# Reshaping an antibody interface on a Bacteroides DUF4248 protein

A glutamate at the end of a helix stood out in this binding site: in the starting model, two antibody arginines converged on it. The target was a DUF4248 domain-containing protein from unclassified Bacteroides, possibly one domain of it, and the binder was an antibody Fv. All structures and binding effects described here were predicted, and none were measured.

Target sequence: MHQTLTPRSYGVKELASIYFPNIAPASASIRLKRWIRTTPALLTALAETNYRLSSRILTPRQVEIICTEFGQP

Starting antibody: VH: EVQLVESGGGLVQPGGSLRLSCAASGFDISSYGMHWVRQAPGKGLEWVAYIFVSMGSTSYADSVKGRFTISADTSKNTAYLQMNSLRAEDTAVYYCARDDPKIDEDTGLVNLLGAAYWGQGTLVTVSS VL: DIQMTQSPSSLSASVGDRVTITCRASQSIDDFLAWYQQKPGKAPKLLIYSASRLHSGVPSRFSGSRSGTDFTLTISSLQPEDFATYYCQQLYERPRTFGQGTKVEIK

Predicted starting complex, target first:
Amino acid sequence: MHQTLTPRSYGVKELASIYFPNIAPASASIRLKRWIRTTPALLTALAETNYRLSSRILTPRQVEIICTEFGQP
Amino acid sequence: EVQLVESGGGLVQPGGSLRLSCAASGFDISSYGMHWVRQAPGKGLEWVAYIFVSMGSTSYADSVKGRFTISADTSKNTAYLQMNSLRAEDTAVYYCARDDPKIDEDTGLVNLLGAAYWGQGTLVTVSS
Amino acid sequence: DIQMTQSPSSLSASVGDRVTITCRASQSIDDFLAWYQQKPGKAPKLLIYSASRLHSGVPSRFSGSRSGTDFTLTISSLQPEDFATYYCQQLYERPRTFGQGTKVEIK
Repeated sequence: MHQTLTPRSYGVKELASIYFPNIAPASASIRLKRWIRTTPALLTALAETNYRLSSRILTPRQVEIICTEFGQP
Repeated sequence: EVQLVESGGGLVQPGGSLRLSCAASGFDISSYGMHWVRQAPGKGLEWVAYIFVSMGSTSYADSVKGRFTISADTSKNTAYLQMNSLRAEDTAVYYCARDDPKIDEDTGLVNLLGAAYWGQGTLVTVSS
Repeated sequence: DIQMTQSPSSLSASVGDRVTITCRASQSIDDFLAWYQQKPGKAPKLLIYSASRLHSGVPSRFSGSRSGTDFTLTISSLQPEDFATYYCQQLYERPRTFGQGTKVEIK
């Protein structure tokens, strides 16, 4: 379950399922988006990357930002 | 309430050094990007430096790179601007300001408001 | 770096006039633009964020718009308290450059 993330683009459900492996991917995605929405430091960093909460795909930079704030899954 | 208070300005000779402080209250500076913006007398605003403690990132305007260092002490909730090798053109009022993120609920885009919160400014005069 | 070219550098207008100030970005910045008002001896005050969104507490006579890389601040009916210098700032990347400013004087 736990692994070091490869520096690449991920789907939002894909990344969320790595962080929350014991729930459905759609539920994991909702939880990851809630973490993002409620973390000012993460919102600030993502704002500079044209991030949208509706995005289905995360760029490698956005993945790096999320992993830096939340740690490796 | 969010407040920012700058201090440490003064008169200094060219080549000298000065450290500015930005004391923050009402929020944790480690959770937001913090900026220094300066304004020379009778001139416009110039962005100077940025720190984001949570991401460990800093950046500088080209005009100050190698001479100025932005830092923070989270235990004192204070950001600093160490200014070395000062020049006459560094004469300005120095403001600190906070980034404010905002989610556009219509589009989901995560925006920055820019600087909704500013300090009062502190004057740095570099003169022989 | 992204250059912000603001115009005019100054203008004079009468109370009640429609005033328009423009900024042009040297490259695409999407909607990542803020407008500030600054009165003498004071820190800047945020008016508009995301090119067109009114910041809390700002009078509705202020509005912002975008066409490509051209951005406009409009004051629909100038009031005496609107005497100030106005700045745009791009927020797309660091350095977060400002326009040169527009001084608005009331006749």

Antibody residues carry HC or LC, for heavy or light chain, and are numbered sequentially along each chain. Residues without a prefix belong to the target. The glutamate, E48, lay between a helical face running through P40, A41, L43, T44, A45 and A47 and a loop spanning T49 to S54. Each design was compared with the reference, meaning the best design up to that point.

## The helical face

The first design made the replacement HC F52L in CDR-H2, where the phenylalanine had rested against A41, T44 and A45. It was superior by the score and became the reference. Of those partners the leucine kept only A41, while HC M55 gained contact with E69 and HC P101 with P40. A smaller hydrophobic side chain may have let neighboring residues settle against this shallow surface.

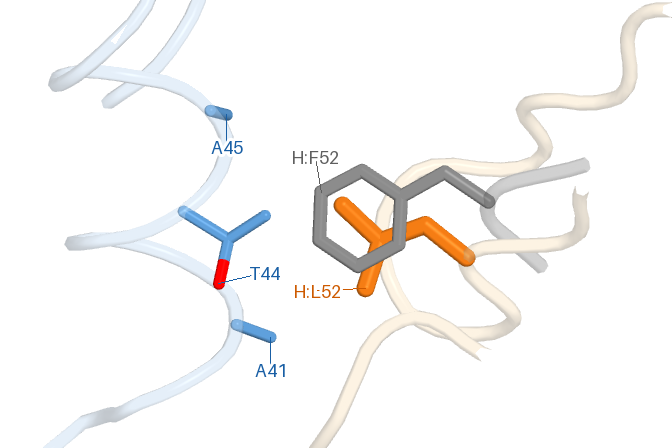
HC F52L beside A41, T44 and A45, with the old side chain in gray, the new one in orange and target residues in blue. In every panel, a dashed line is a polar contact in that particular model; the discussion ignores those that don't recur across predictions.

Next came HC S31D/P101Y. The serine in CDR-H1 had shared a backbone hydrogen bond with A41, and the proline in CDR-H3 had lain against P40 and L43. The score rated this design superior, so both replacements were carried forward. HC D31 contacted P40 and made a backbone hydrogen bond to T44, while HC Y101 kept the proline's partners. HC L52 shifted from A41 to T44 and A45, and HC S54 lost its hydrogen bond to E69. An aromatic ring plausibly covered the nonpolar P40 and L43 patch better, although the two contributions could not be separated.

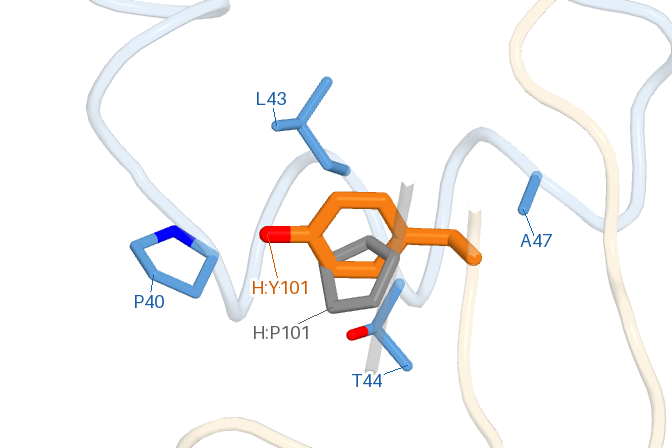
HC P101Y with P40, L43, T44 and A47.

## Around E48 and the adjoining loop

HC Y50L altered a CDR-H2 tyrosine that had no consistent contact with the target. The design was far inferior by the score and was dropped. No reliable binding pose emerged, so contacts could not explain the result. The tyrosine may have supported the antibody's own loops.

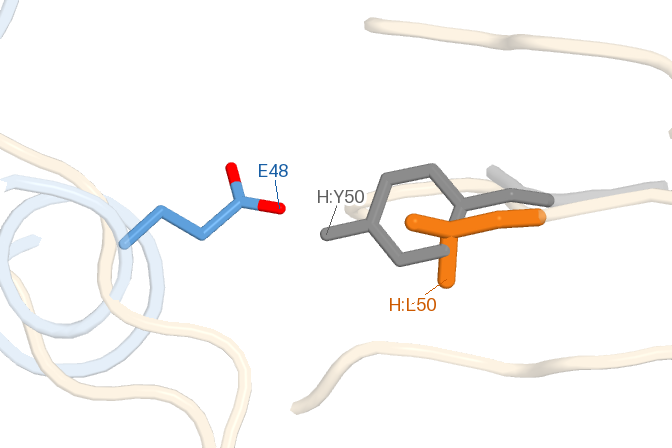
HC Y50L near E48, with the variant laid onto the reference pose.

In HC Y32F/L109F, the CDR-H1 tyrosine had only grazed P40 and T44, whereas the CDR-H3 leucine had leaned on N50 and R52. This pair proved inferior by the score, leaving the reference in place. HC F32 still grazed T44, and HC F109 retained both loop partners. Either the missing hydroxyl or the bulkier ring could have been responsible, as the contacts changed little.

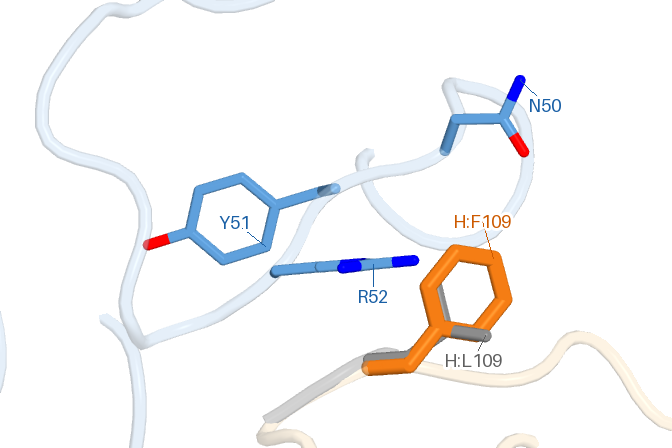
HC L109F with N50, Y51 and R52.

HC Y50W/LC F32W introduced two tryptophans, one for the tyrosine without a steady partner and one for a CDR-L1 phenylalanine lying against E48 and N50. By the score it was far inferior, and neither was kept. HC W50 brushed E48 and LC W32 added contact with A47, but LC D30 lost its hydrogen bond to N50. The larger rings may have crowded the area around E48.

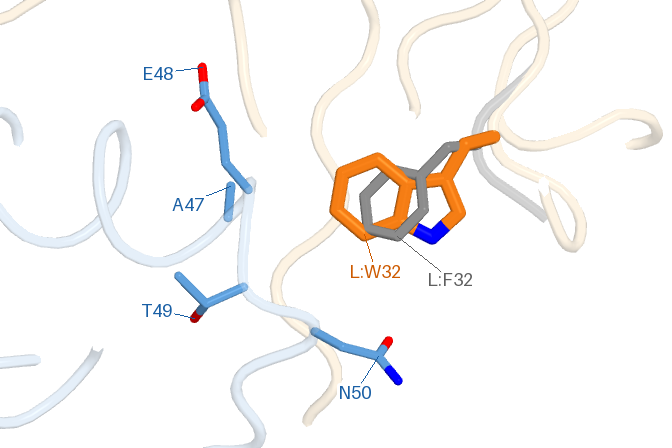
LC F32W with A47, E48, T49 and N50.

The single replacement HC N111H changed a CDR-H3 asparagine that had scarcely reached A47. It came out superior by the score and became the reference. The histidine touched A47 just as lightly, and the only new feature was LC R94 lying near the similarly charged R61. These contacts did not explain the gain, which might have come from the loop's internal packing.

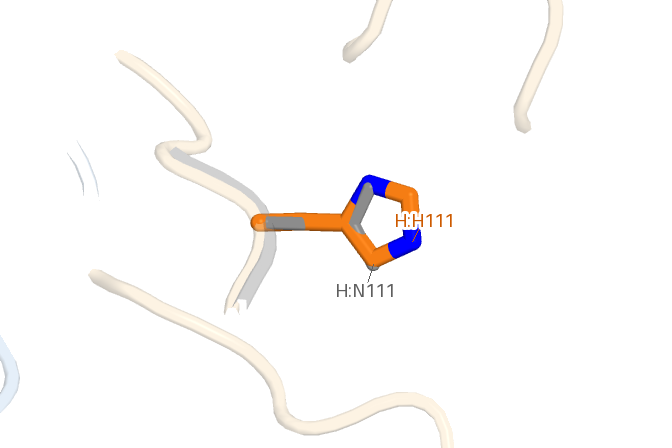
HC N111H, with no target residue close enough to be drawn.

HC G33S/LC R94Y followed. The CDR-H1 glycine had skimmed T44, and the CDR-L3 arginine had formed a salt bridge with E48 while sitting near R61. The design was superior by the score, and both replacements joined the reference. LC Y94 lay against E48 and hydrogen-bonded to it, HC S33 lightly touched T44 and E48, and HC D99 now sat near the like charge of E48. Tyrosine may have satisfied the glutamate without repelling R61, though the serine could also have contributed.

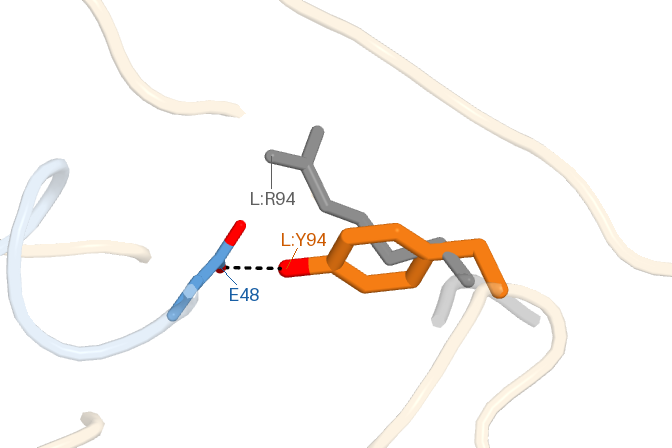
LC R94Y beside E48.

## The CDR-H2 edge and the light-chain contacts

HC S54N/LC F32H replaced a serine that had grazed A41, T68 and E69, along with the phenylalanine against E48 and N50. The score placed it far below the reference, an inferior design that was set aside. HC N54 rested on A41, and LC H32 hydrogen-bonded to N50 but lacked the phenylalanine's packing. HC I103 also lost L43. A polar bond may have been a poor trade for nonpolar coverage, although either replacement could have caused the drop.

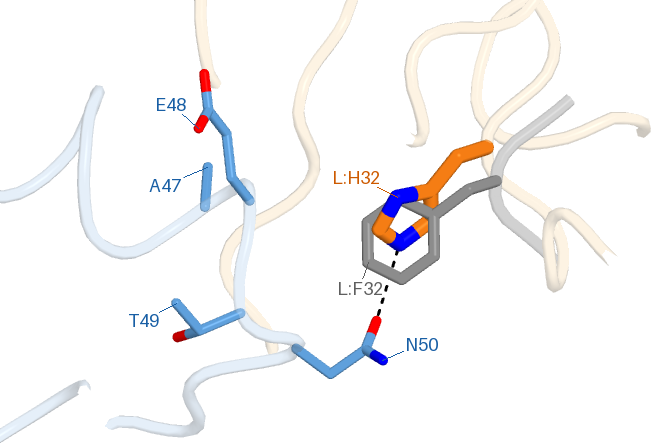
LC F32H with A47, E48, T49 and N50.

HC S54N/LC R96Q paired the same serine replacement with a change to the CDR-L3 arginine still salt-bridged to E48. It too was far inferior by the score and was discarded. HC N54 contacted A41 and hydrogen-bonded to E69, while LC Q96 found no stable partner. Leaving E48 without a countercharge was a likely cost, but the asparagine, present in both designs, remained a suspect.

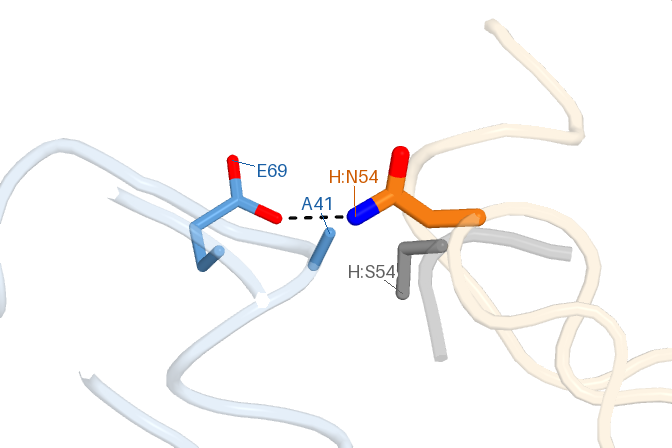
HC S54N with A41 and E69.

LC D30T exchanged a CDR-L1 aspartate that had hydrogen-bonded to N50. The design was comparable by the score, so the reference kept its aspartate. The threonine merely brushed N50, suggesting that this peripheral bond contributed little to predicted binding.

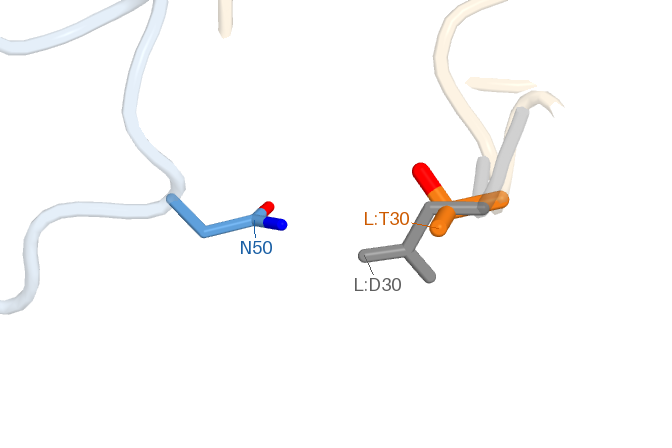
LC D30T beside N50.

HC Y101P/LC F32W restored proline where tyrosine had covered P40 and L43, and put tryptophan in place of the ring against E48 and N50. The result was far inferior by the score and was not retained. HC P101 kept both partners, whereas LC W32 gained A47 and lost N50. HC D31 slipped from P40 and T44 to A41. The outcome fitted a preference for HC Y101, for LC F32, or for both.

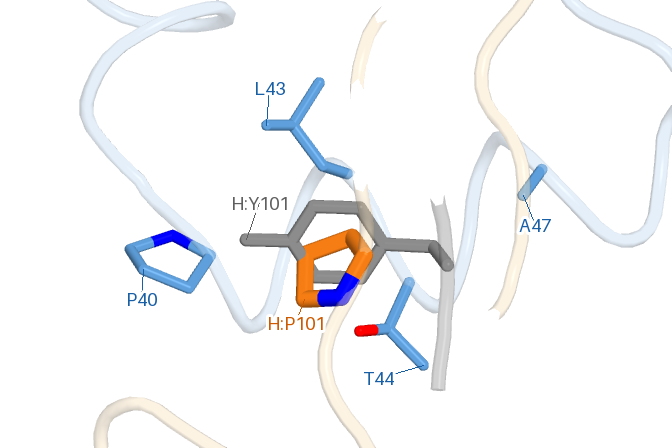
HC Y101P with P40, L43, T44 and A47.

HC S54G/LC Y94H removed the serine side chain near A41, T68 and E69 and replaced the tyrosine bonded to E48. Judged by the score, it was far inferior, and the reference stood. HC G54 stayed in faint contact with A41 and E69, LC H94 hardly reached E48, and HC I103 lost L43. The shorter histidine probably could not supply the tyrosine's hydrogen bond, and glycine may have loosened CDR-H2.

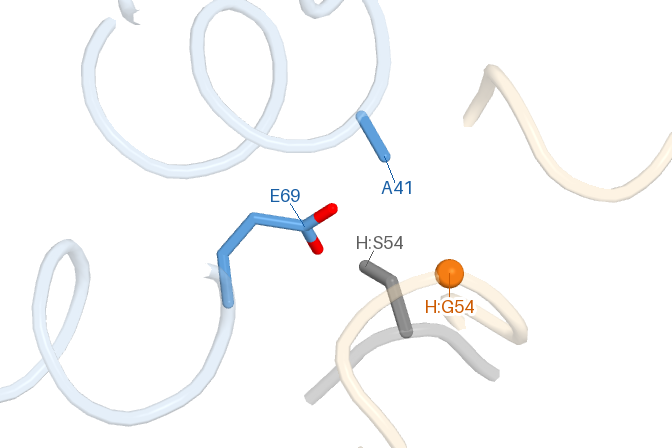
HC S54G with A41 and E69.

## The CDR-H3 tip and the helical face

In HC L52S/G108N, the leucine had covered T44 and A45, and the CDR-H3 glycine had shared a backbone hydrogen bond with L53. This design was inferior by the score and went no further. HC N108 preserved that bond and added contact with L53 and S54, but HC S52 lost steady contact with the target. HC T107 moved its backbone bond from S54 to R52. Serine may have been too small and polar for the helix, though the asparagine could also have disturbed the loop.

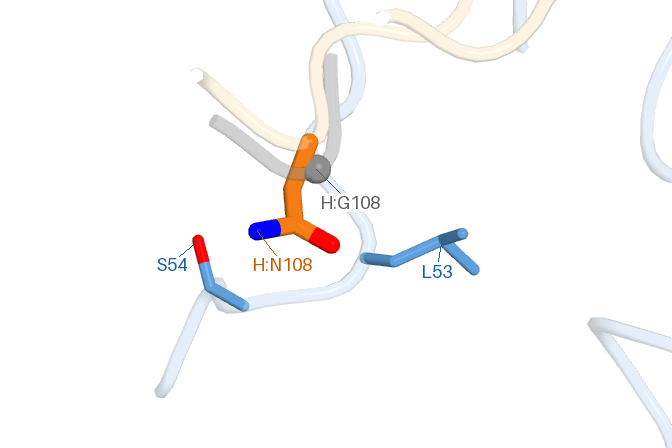
HC G108N with L53 and S54.

HC D31S/T107P changed the aspartate at P40 and T44 and a CDR-H3 threonine with a backbone hydrogen bond to S54. It was rated far inferior by the score and was left behind. Both positions kept their contacts, and HC S31 added A41, although LC Y94 no longer packed against E48. Local contacts did little to explain so large a drop; proline may have strained the loop, or the aspartate may have mattered.

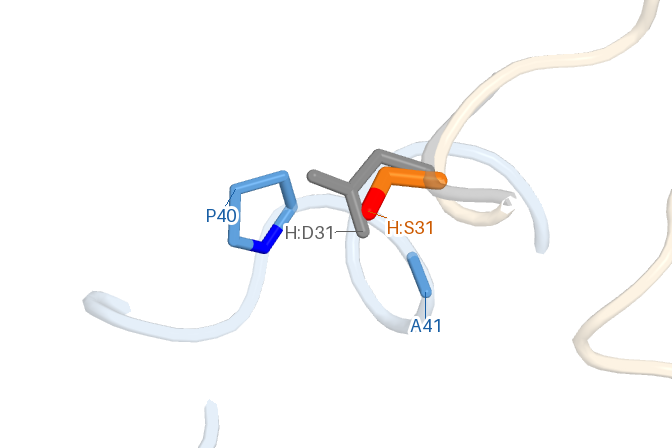
HC D31S with P40 and A41.

HC Y32G/T107R replaced the tyrosine grazing P40 and T44 and the threonine bonded to S54. By the score this was far inferior, so the reference was unchanged. HC G32 skimmed A41 and T44, and HC R107 made its backbone bond to R52 instead. Packing was lost between HC L52 and T44, HC I103 and L43, and HC L109 and N50. Removing the ring may have unsettled the loops, or arginine may have sat poorly beside the positive R52.

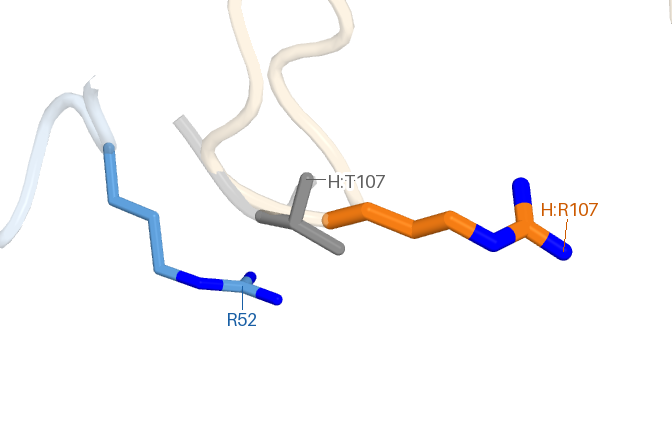
HC T107R beside R52.

## The whole interface

The best design combined HC S31D/G33S/F52L/P101Y/N111H with LC R94Y. It was far superior to the starting antibody by the score, and its interface was predicted with confidence.

Final antibody: VH: EVQLVESGGGLVQPGGSLRLSCAASGFDISDYSMHWVRQAPGKGLEWVAYILVSMGSTSYADSVKGRFTISADTSKNTAYLQMNSLRAEDTAVYYCARDDYKIDEDTGLVHLLGAAYWGQGTLVTVSS VL: DIQMTQSPSSLSASVGDRVTITCRASQSIDDFLAWYQQKPGKAPKLLIYSASRLHSGVPSRFSGSRSGTDFTLTISSLQPEDFATYYCQQLYEYPRTFGQGTKVEIK

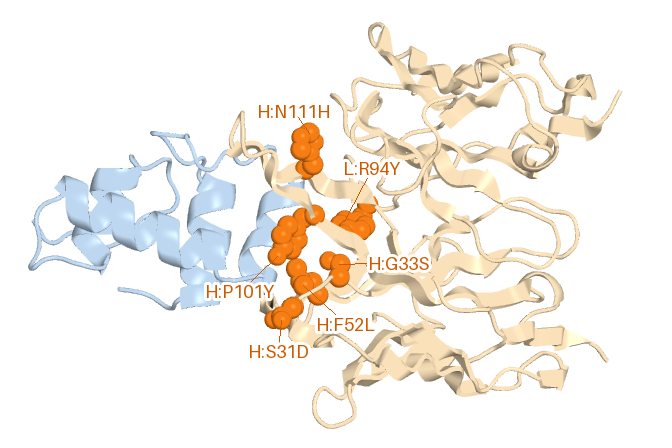
The final complex, with the target in pale blue, the antibody in pale orange and side chains that differ from the start as orange spheres.

The predictions favored nonpolar coverage of the helices: HC Y101 over P40 and L43, a moderately sized HC L52 over T44 and A45, HC I103 at L43 and L53, and HC M55 at A45, I65 and T68. In the best model, HC D31 contacted P40 and T44, HC E105 paired with R37, and HC T107, G108 and V110 held the target loop through backbone hydrogen bonds. Of these, HC M55, I103, E105 and V110 were never varied.

Around E48, the predictions favored one positive partner at LC R96, a neutral hydrogen-bonding ring at LC Y94, and phenylalanine at LC F32. They also favored histidine at HC 111, while LC 30 tolerated threonine. They argued against replacing HC Y32, Y50, S54 or T107 with the residues tried, against tryptophan or histidine at LC 32, and against removing the remaining salt bridge to E48, although most of that evidence came from paired replacements.